User: The target is an excisionase-family DNA binding domain-containing protein from Pseudonocardiaceae.

Target sequence: MQFEPNRMYRVKAVAEALDVSVATIYRAIEAGKLNAFKIGTGKGALRIPGGAIPAYLEECAHAAALVHGGER

Starting antibody Fv: VH: QVQLVQSGAEVKKPGASVKVSCKGSGYKLFQDLIHWVRQAPGQRLEWIGEIMVILDIPKYNQKFKGRVTLTVDISASTAYMELSSLRSEDTAVYYCARIPFALQPIVEPQIWGQGTLVTVSS VL: DVVMTQSPLSLPVTPGEPASISCRSSQSVLNSKGNNYLNWYLQKPGQSPQLLIYGASNRAQGVPDRFSGSGSGTDFTLKISRVEAEDVGVYYCMQYLEIPFTFGQGTKVEIK

Structure prediction before any mutation:
Amino acid sequence: MQFEPNRMYRVKAVAEALDVSVATIYRAIEAGKLNAFKIGTGKGALRIPGGAIPAYLEECAHAAALVHGGER
Amino acid sequence: QVQLVQSGAEVKKPGASVKVSCKGSGYKLFQDLIHWVRQAPGQRLEWIGEIMVILDIPKYNQKFKGRVTLTVDISASTAYMELSSLRSEDTAVYYCARIPFALQPIVEPQIWGQGTLVTVSS
Amino acid sequence: DVVMTQSPLSLPVTPGEPASISCRSSQSVLNSKGNNYLNWYLQKPGQSPQLLIYGASNRAQGVPDRFSGSGSGTDFTLKISRVEAEDVGVYYCMQYLEIPFTFGQGTKVEIK
Repeated sequence: MQFEPNRMYRVKAVAEALDVSVATIYRAIEAGKLNAFKIGTGKGALRIPGGAIPAYLEECAHAAALVHGGER
Repeated sequence: QVQLVQSGAEVKKPGASVKVSCKGSGYKLFQDLIHWVRQAPGQRLEWIGEIMVILDIPKYNQKFKGRVTLTVDISASTAYMELSSLRSEDTAVYYCARIPFALQPIVEPQIWGQGTLVTVSS
Repeated sequence: DVVMTQSPLSLPVTPGEPASISCRSSQSVLNSKGNNYLNWYLQKPGQSPQLLIYGASNRAQGVPDRFSGSGSGTDFTLKISRVEAEDVGVYYCMQYLEIPFTFGQGTKVEIK
């Protein structure tokens, strides 16, 4: 699946595309690893710009991301 | 055992193309960056490019842009590097390396293929 | 391109003795979040490179604790506290902050 850089995506859509849990995406956002915008006060209020996804994945592949991923 | 198995050595003439394969064994390529690196005889390692498998997004060292194509076949668990318009200075051992994403609690190690010698001679 | 410069280029050592390898980058490899995008690799004779240290100072899985990395920004060091025969090979630093990713010249460590 290809993410359009200027399109906003729901957390569930990103989780399905990357074959990970929704919780993984929420943890990435909370840790500052994945850029997201909040459009409300609940969990379903987060939106992820498509342009943030490649940068997030590159960070996860780098050694620094491995350290952060393993601490939880 | 998780490993990357590369295609065999190749001998090519100047102007030809070569396509090197890199197959994941013991796992399926998906949540990975695959890097391609070469080493000419007696020289330092040189980064050719990478491909983000899940998004099918390549990035290239500009030195090789126009001559290198990185692709992936997820169903075959295989990444490919094709280098065209070969020259004698392209003689090198070509490596693929897997860098898994830390998307899960258990993180797999970085692994390298065994290398593929490409010899370009007239 | 970011130029990576290693010293020494050749390092004969006696087994059991320490070894130290320097790597300097032509520009900082420290990102805005304070992470150094610098790895160390060992290429043993006849083998593919293997990751030793990532993020300047973190040992990769399975790497003995006699290997340690330090430094930040533009100056980095790999240390081997007690060299063993299995440590012979060529050591490379690599930056991965800026494309193209670039390697140092390599430091050949050998037993004298």

Expert: The structures and binding effects discussed here all come from predictions, not measurements.

User: Numbering each chain sequentially, which direction does binding move with VH I54Y/V107I?

Expert: Downward, by prediction. VH I54 in CDR-H2 rests against target L18, while VH V107 in CDR-H3 has no lasting contact. Tyrosine may be too bulky beside L18, but the mutant has no reliable pose to confirm that. The starting design remains the incumbent.

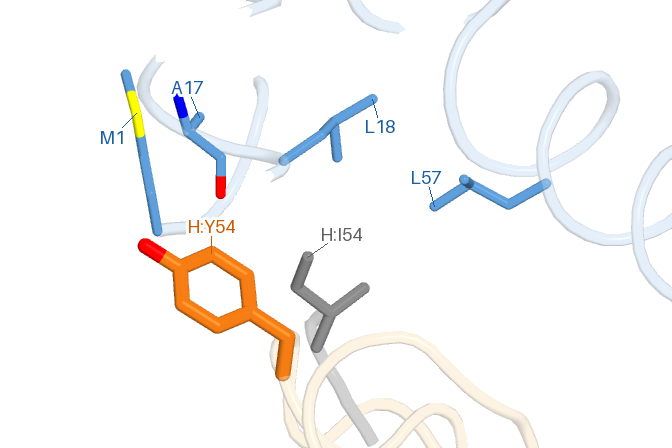
VH I54Y overlaid on the earlier pose near target A17, L18 and L57, with the old side chain gray, the new one orange and the target blue. Here and below, any dashes link polar atoms that lie close in one sampled model; the text follows the consensus of the predictions, so the two can differ.

User: Does VH Q31F/I54W hurt binding?

Expert: Yes, it hurts predicted binding. VH Q31 in CDR-H1 hydrogen-bonds to the backbone of target L18 and D19, which a phenylalanine side chain cannot do, and tryptophan again enlarges VH 54. Either could be costly, though the mutant's placement is uncertain.

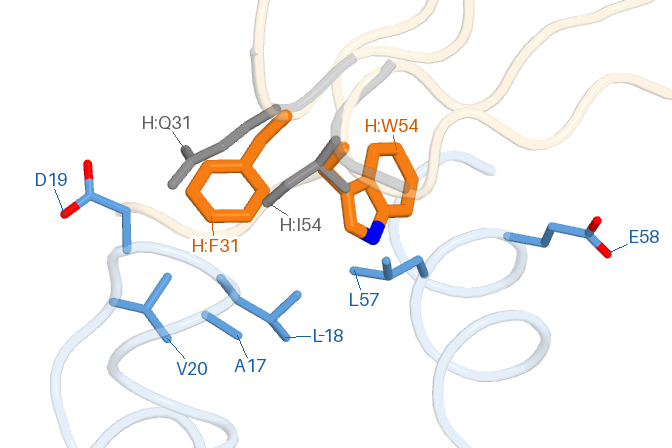
VH Q31F/I54W overlaid on the earlier pose near target L18, D19 and L57.

User: Predict the consequence of VH F30R/V107T for target engagement.

Expert: Probably weaker engagement. VH F30 in CDR-H1 lies against target D19. Arginine might seem a natural partner for that aspartate, but no trustworthy pose emerges to show a salt bridge. Losing the ring's packing may matter, as may the threonine at VH 107.

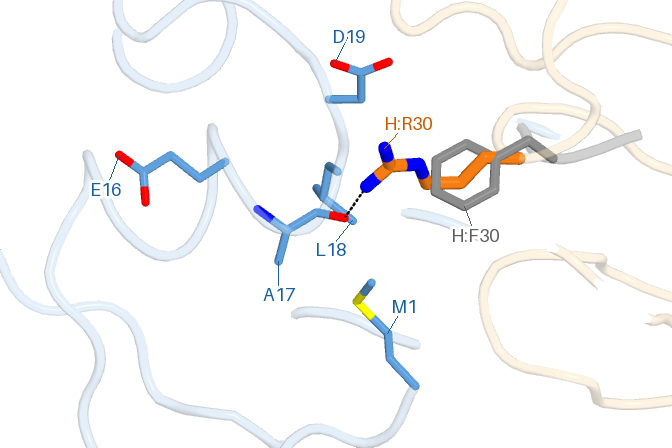
VH F30R near target M1, L18 and D19.

User: Which way does binding go with VH I54D/I99V/Q104K?

Expert: Downward, as modelled. In the incumbent's CDR-H3, VH I99 only grazes target A61, and VH Q104 grazes target D19 and V20. Aspartate at VH 54 would put a charge against hydrophobic target L18, a plausible penalty, but the new contacts are unresolved.

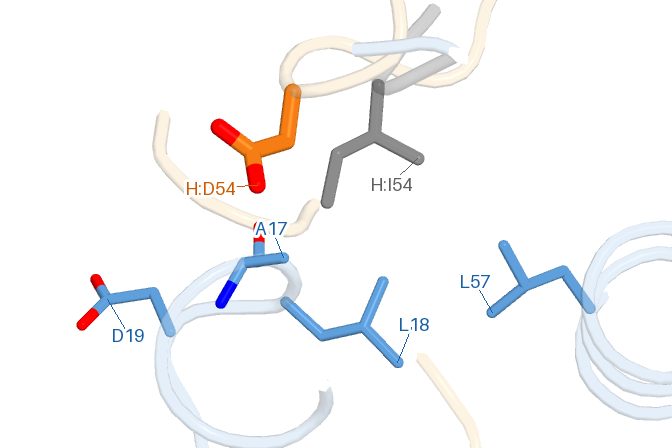
VH I54D near target L18, D19 and L57.

User: Does VH L33V/F101W with VL Y54L hurt binding?

Expert: Yes, it is predicted to. VH L33 in CDR-H1 meets target A61, VH F101 in CDR-H3 covers target L57, C60 and A61, and framework residue VL Y54 lies on target L66 and V67. Resizing them together may spoil the fit along this helix, although no dependable structure shows how.

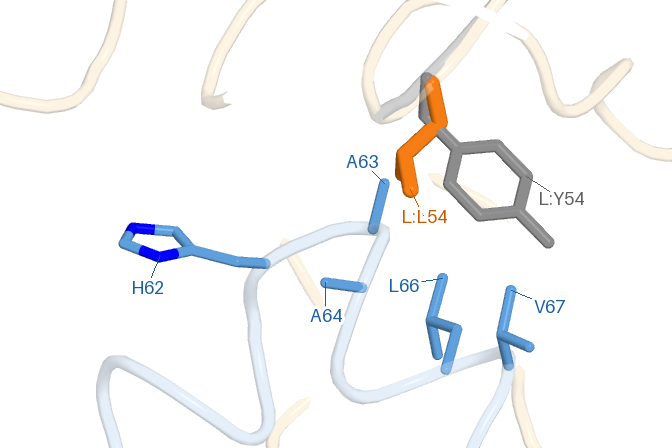
VL Y54L overlaid on the earlier pose near target L66 and V67.

User: What should VH A102P with VL Y96Q do to engagement?

Expert: Probably weaken it. The backbone of VH A102 in CDR-H3 hydrogen-bonds to that of target C60, and VL Y96 in CDR-L3 leans on target H62. Proline lacks a backbone NH and glutamine lacks a ring, so either contact could suffer. The mutant cannot be placed with confidence, and neither replacement can be singled out.

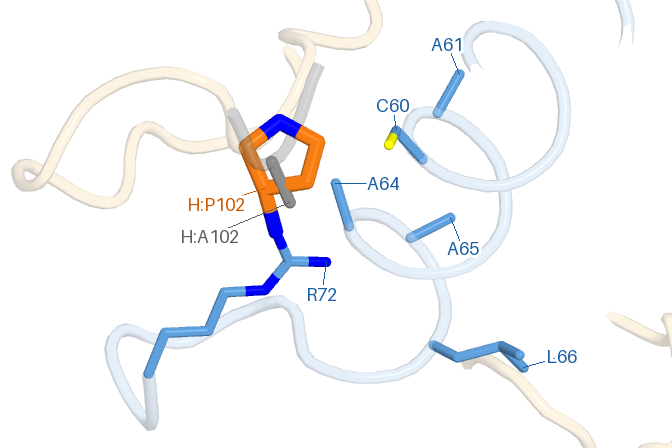
VH A102P near target C60, A61 and A64.

User: Which direction does binding move with VH L55K/K59Q?

Expert: The prediction is downward. In CDR-H2, VH L55 sits on a hydrophobic patch of target F3, P54 and L57, and VH K59 forms a salt bridge with target E58. The mutant's pose is unsettled, but it adds charge where a nonpolar group fits and removes charge where there is a partner.

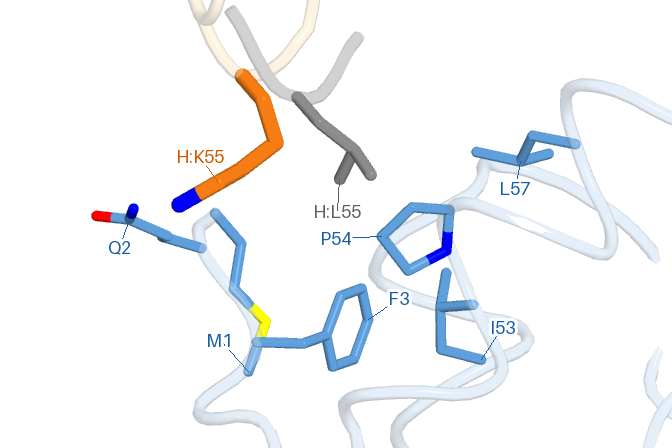
VH L55K overlaid on the earlier pose near target F3, P54 and L57.

User: Does VH I54V/L55V with VL Y54F hurt binding?

Expert: No, predicted binding is essentially unchanged, and the incumbent stays. The valines keep CDR-H2 hydrophobic, and phenylalanine keeps the ring at VL 54. This suggests tolerance for conservative replacements, though without a reliable pose it is unclear whether the old contacts survive.

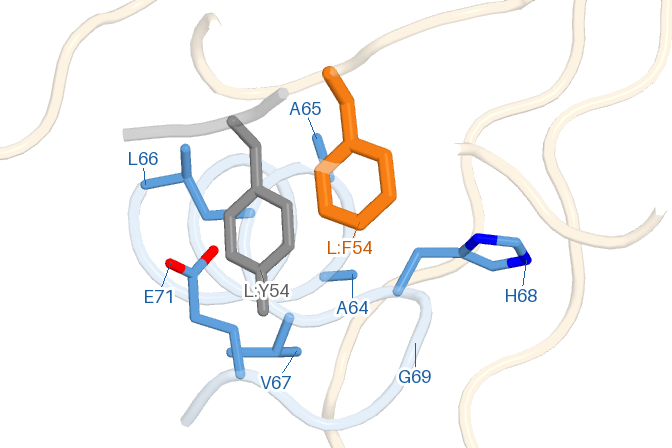
VL Y54F near target L66, V67 and H68.

User: Predict the consequence of VH I54E with VL Y37R/Y54R.

Expert: Probably weaker engagement. VL Y37 in CDR-L1 sits against target H62, while VH I54 and VL Y54 meet nonpolar target side chains. Each becomes charged, and burying charge without a partner is generally expensive. That is only an inference, since the mutant's binding geometry is undetermined.

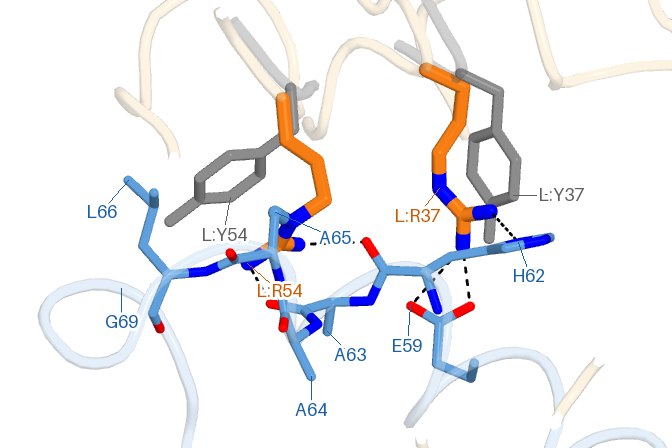
VL Y37R/Y54R near target E59, H62 and L66.

User: Where does binding move with VH P100L and VL K33L/Y54M?

Expert: Downward, in the prediction. VH P100 just brushes target A61, and VL K33 in CDR-L1 has no consistent partner. Removing proline may loosen CDR-H3, and methionine may fit target L66 and V67 differently from tyrosine. No clear pose distinguishes these possibilities.

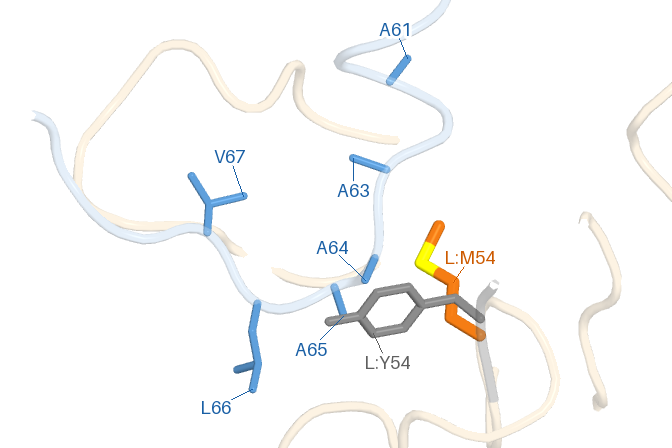
VL Y54M near target A65, L66 and V67.

User: Does VH I57R with VL Y96Q hurt binding?

Expert: No, it helps predicted binding, and this mutant becomes the incumbent. VH I57 in CDR-H2 hardly reaches target P54, whereas arginine forms a salt bridge with target E58. VL Q96 gives up the tyrosine's packing on target H62 and only skims A65 and H68. Elsewhere, VH F30 gains target M1 and L18, and VH I54 gains target L57. The salt bridge is an appealing explanation, but its effect is not isolated.

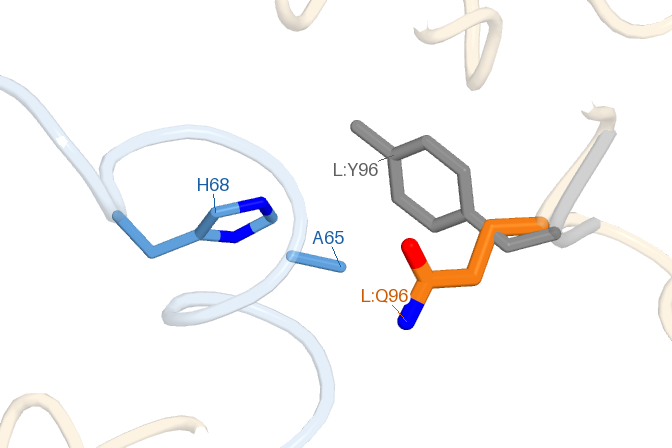
VL Y96Q near target A65 and H68, with the earlier binder overlaid on the mutant's pose.

User: Predict the effect of VH R57K/Q104E on engagement.

Expert: Probably no change, so the incumbent stands. Lysine keeps the salt bridge to target E58, suggesting that either positive side chain serves. VH E104 goes beyond glutamine's glancing contact, packing against target V20 and hydrogen-bonding to T24 and the S21 backbone. VH I99 gains target A64, but VL Q61 loses its backbone bond with target G69, so gains and losses may cancel.

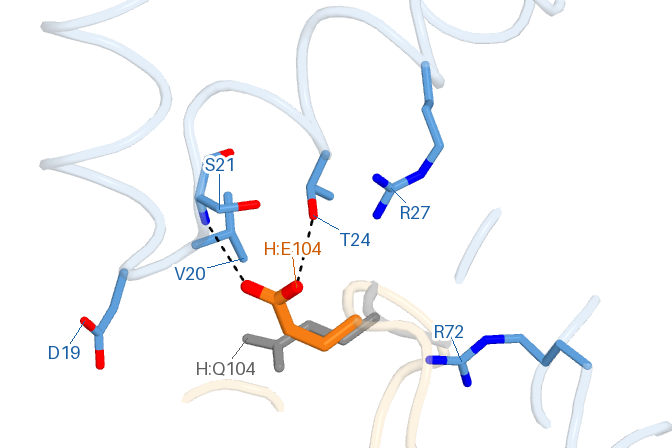
VH Q104E near target V20, S21 and T24.

User: Which direction does binding move with VH Q31L and VL N35Y?

Expert: Downward, as computed. VH L31 cannot make glutamine's hydrogen bonds to the target L18 and D19 backbone and offers only light contact instead. In CDR-L1, VL N35 nestles against target L66, while tyrosine merely grazes A65. VH I54 and L103 also lose target L57. The more hydrophobic side chains seem to fit less well than the amides they replace.

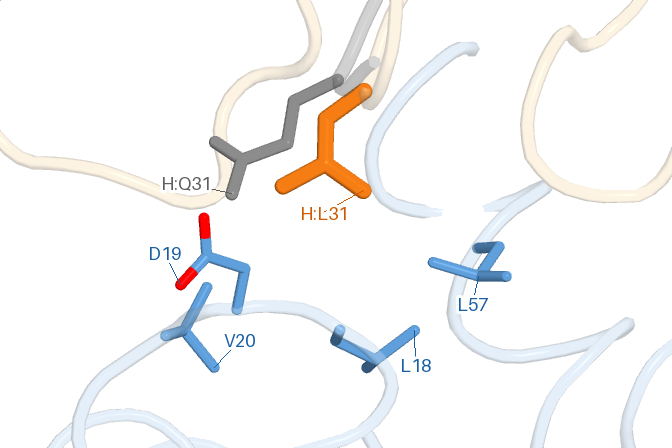
VH Q31L near target L18, D19, V20 and L57.

User: Does VH F101L with VL Y54A/Q61L hurt binding?

Expert: No, predicted binding improves greatly, making this the new incumbent. VH 101 shifts from target L57 and A61 to C60 and A61. VL A54 keeps target L66 and V67 but drops the tyrosine's contacts with H68 and G70. In CDR-L2, the backbone bond of VL 61 moves from target G69 to H68.

VH A102 and VL Y37 also gain hydrogen bonds to the backbone of target C60 and H62, respectively. Smaller side chains may let the helix settle closer, though the credit belongs to the replacements as a group.

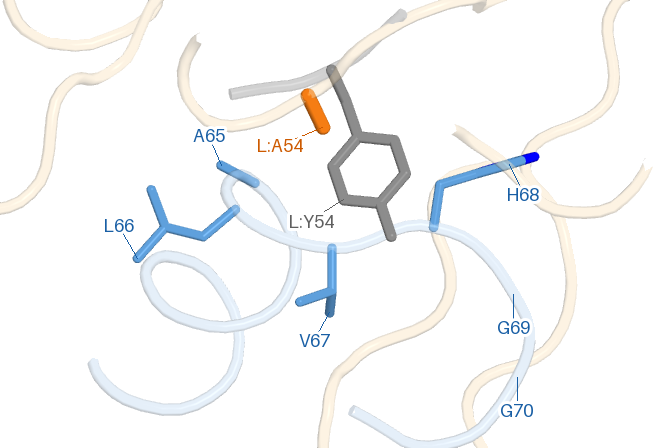
VL Y54A near target L66, V67, H68 and G70.

User: Predict the consequence of VH R57V with VL N35H/N39W.

Expert: Probably weaker engagement. VH R57 is only lightly in touch with target P54 and E58 in this incumbent, and valine keeps no steady contact. VL H35 retains target L66, and VL W39 in CDR-L1 presses on target A65, which asparagine only brushes. However, VH F30, V107 and Q110 lose packing on target M1, V67 and H68, respectively. The tryptophan's bulk or the lost positive charge could be responsible.

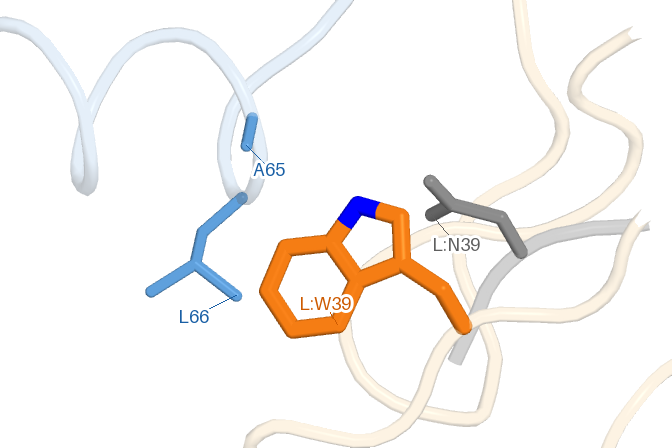
VL N39W near target A65 and L66.

User: Which way does binding go with VH L55F/Q110E?

Expert: Sharply downward, by prediction. VH F55 keeps leucine's contacts with target P54 and L57 and adds M1, F3 and I53. In CDR-H3, though, VH Q110 packs against target H68 and bonds to it through its own backbone, whereas glutamate disengages. Target H68 also leaves VL L51 for VL N58 and R59. That rearrangement may be the cost, or the phenylalanine may crowd its patch despite touching more of it.

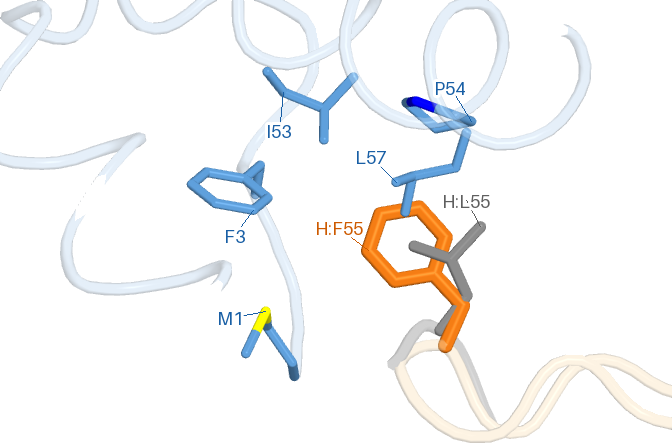
VH L55F near target M1, F3, I53, P54 and L57.

User: Does VH R57S/A102P/Q104H hurt binding?

Expert: Yes, the predicted loss is large. Serine removes the positive charge near target E58. Proline replaces VH A102, which bonds to the target C60 backbone and touches A63 and A64, and histidine replaces a glutamine that scarcely reaches target V20. With no credible pose for the mutant, contacts cannot explain the size of the drop.

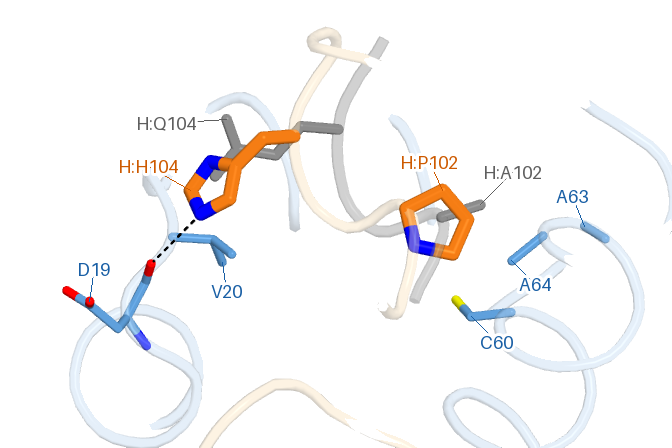
VH A102P/Q104H near target V20, C60, A63 and A64.

User: Predict the consequence of VH A102P with VL L61Q.

Expert: Probably stronger engagement, and this mutant takes over as incumbent. VH P102 gives up the backbone bond with target C60 but fits its ring against C60, A63, A64 and V67. The restored VL Q61 keeps the backbone bond with target H68 and trades packing on G69 for a hydrogen bond to the G70 backbone.

VH I99 and L103 gain packing on target A64 and L57, and VL N39 bonds to the target A65 backbone, while some contacts with L66 and H68 disappear. The same proline appears in two losing mutants, so its effect seems to depend on context, or its companions cause those losses.

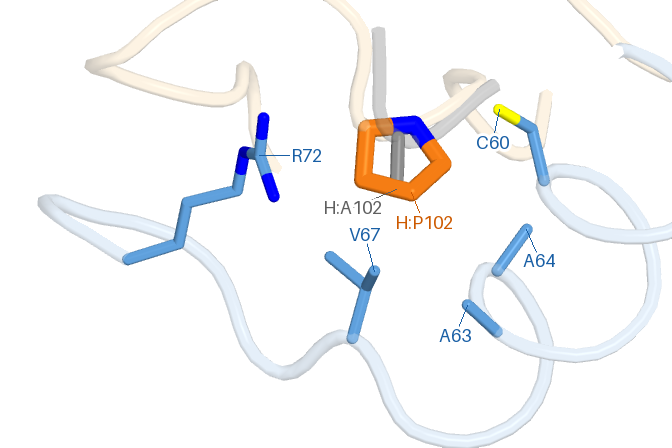
VH A102P near target C60, A63, A64 and V67.

User: Which design comes out best overall?

Expert: The one carrying VH I57R/F101L/A102P and VL Y54A/Y96Q. It is predicted to bind far better than the start, and its interface is modelled with confidence.

Final sequence: VH: QVQLVQSGAEVKKPGASVKVSCKGSGYKLFQDLIHWVRQAPGQRLEWIGEIMVILDRPKYNQKFKGRVTLTVDISASTAYMELSSLRSEDTAVYYCARIPLPLQPIVEPQIWGQGTLVTVSS VL: DVVMTQSPLSLPVTPGEPASISCRSSQSVLNSKGNNYLNWYLQKPGQSPQLLIAGASNRAQGVPDRFSGSGSGTDFTLKISRVEAEDVGVYYCMQQLEIPFTFGQGTKVEIK

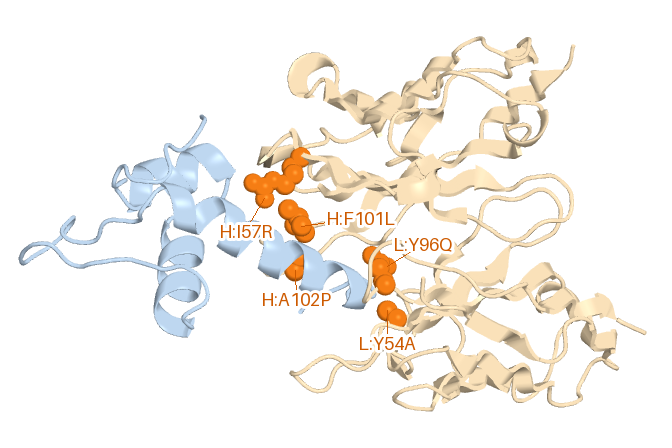
The whole final complex, with the target pale blue, the binder pale orange and side chains that differ from the start as orange spheres.

User: What does this target want from a binder?

Expert: The predictions favor hydrophobic side chains of moderate size along the target helix from P54 to L66. VH M52, I54 and L55 gather around target L57, while VH L33, I99, L101, P102 and L103 cover the face running from target Y56 to A64. VH F30 covers target L18 and D19, VL N35 and Y37 meet target L66, and a small alanine at VL 54 lies against target H68.

They favor polar groups where a partner is available. VH R57 and K59 pair with target E58, and VL K33 with target E59. VH Q31 bonds to the target backbone at L18 and D19, VL Y37 and N39 do so at H62 and A65, and VL Q61 and VH V107 hold the backbone of the target's tail.

They disfavor mutants that put large aromatics or charges at VH 54 or 55, remove the amide at VH 31, strip positive charge near target E58, or place glutamate at VH 110. Because every mutant combines replacements, these are trends across combinations, and extra contacts at one position are best weighed against what the rest of the interface loses.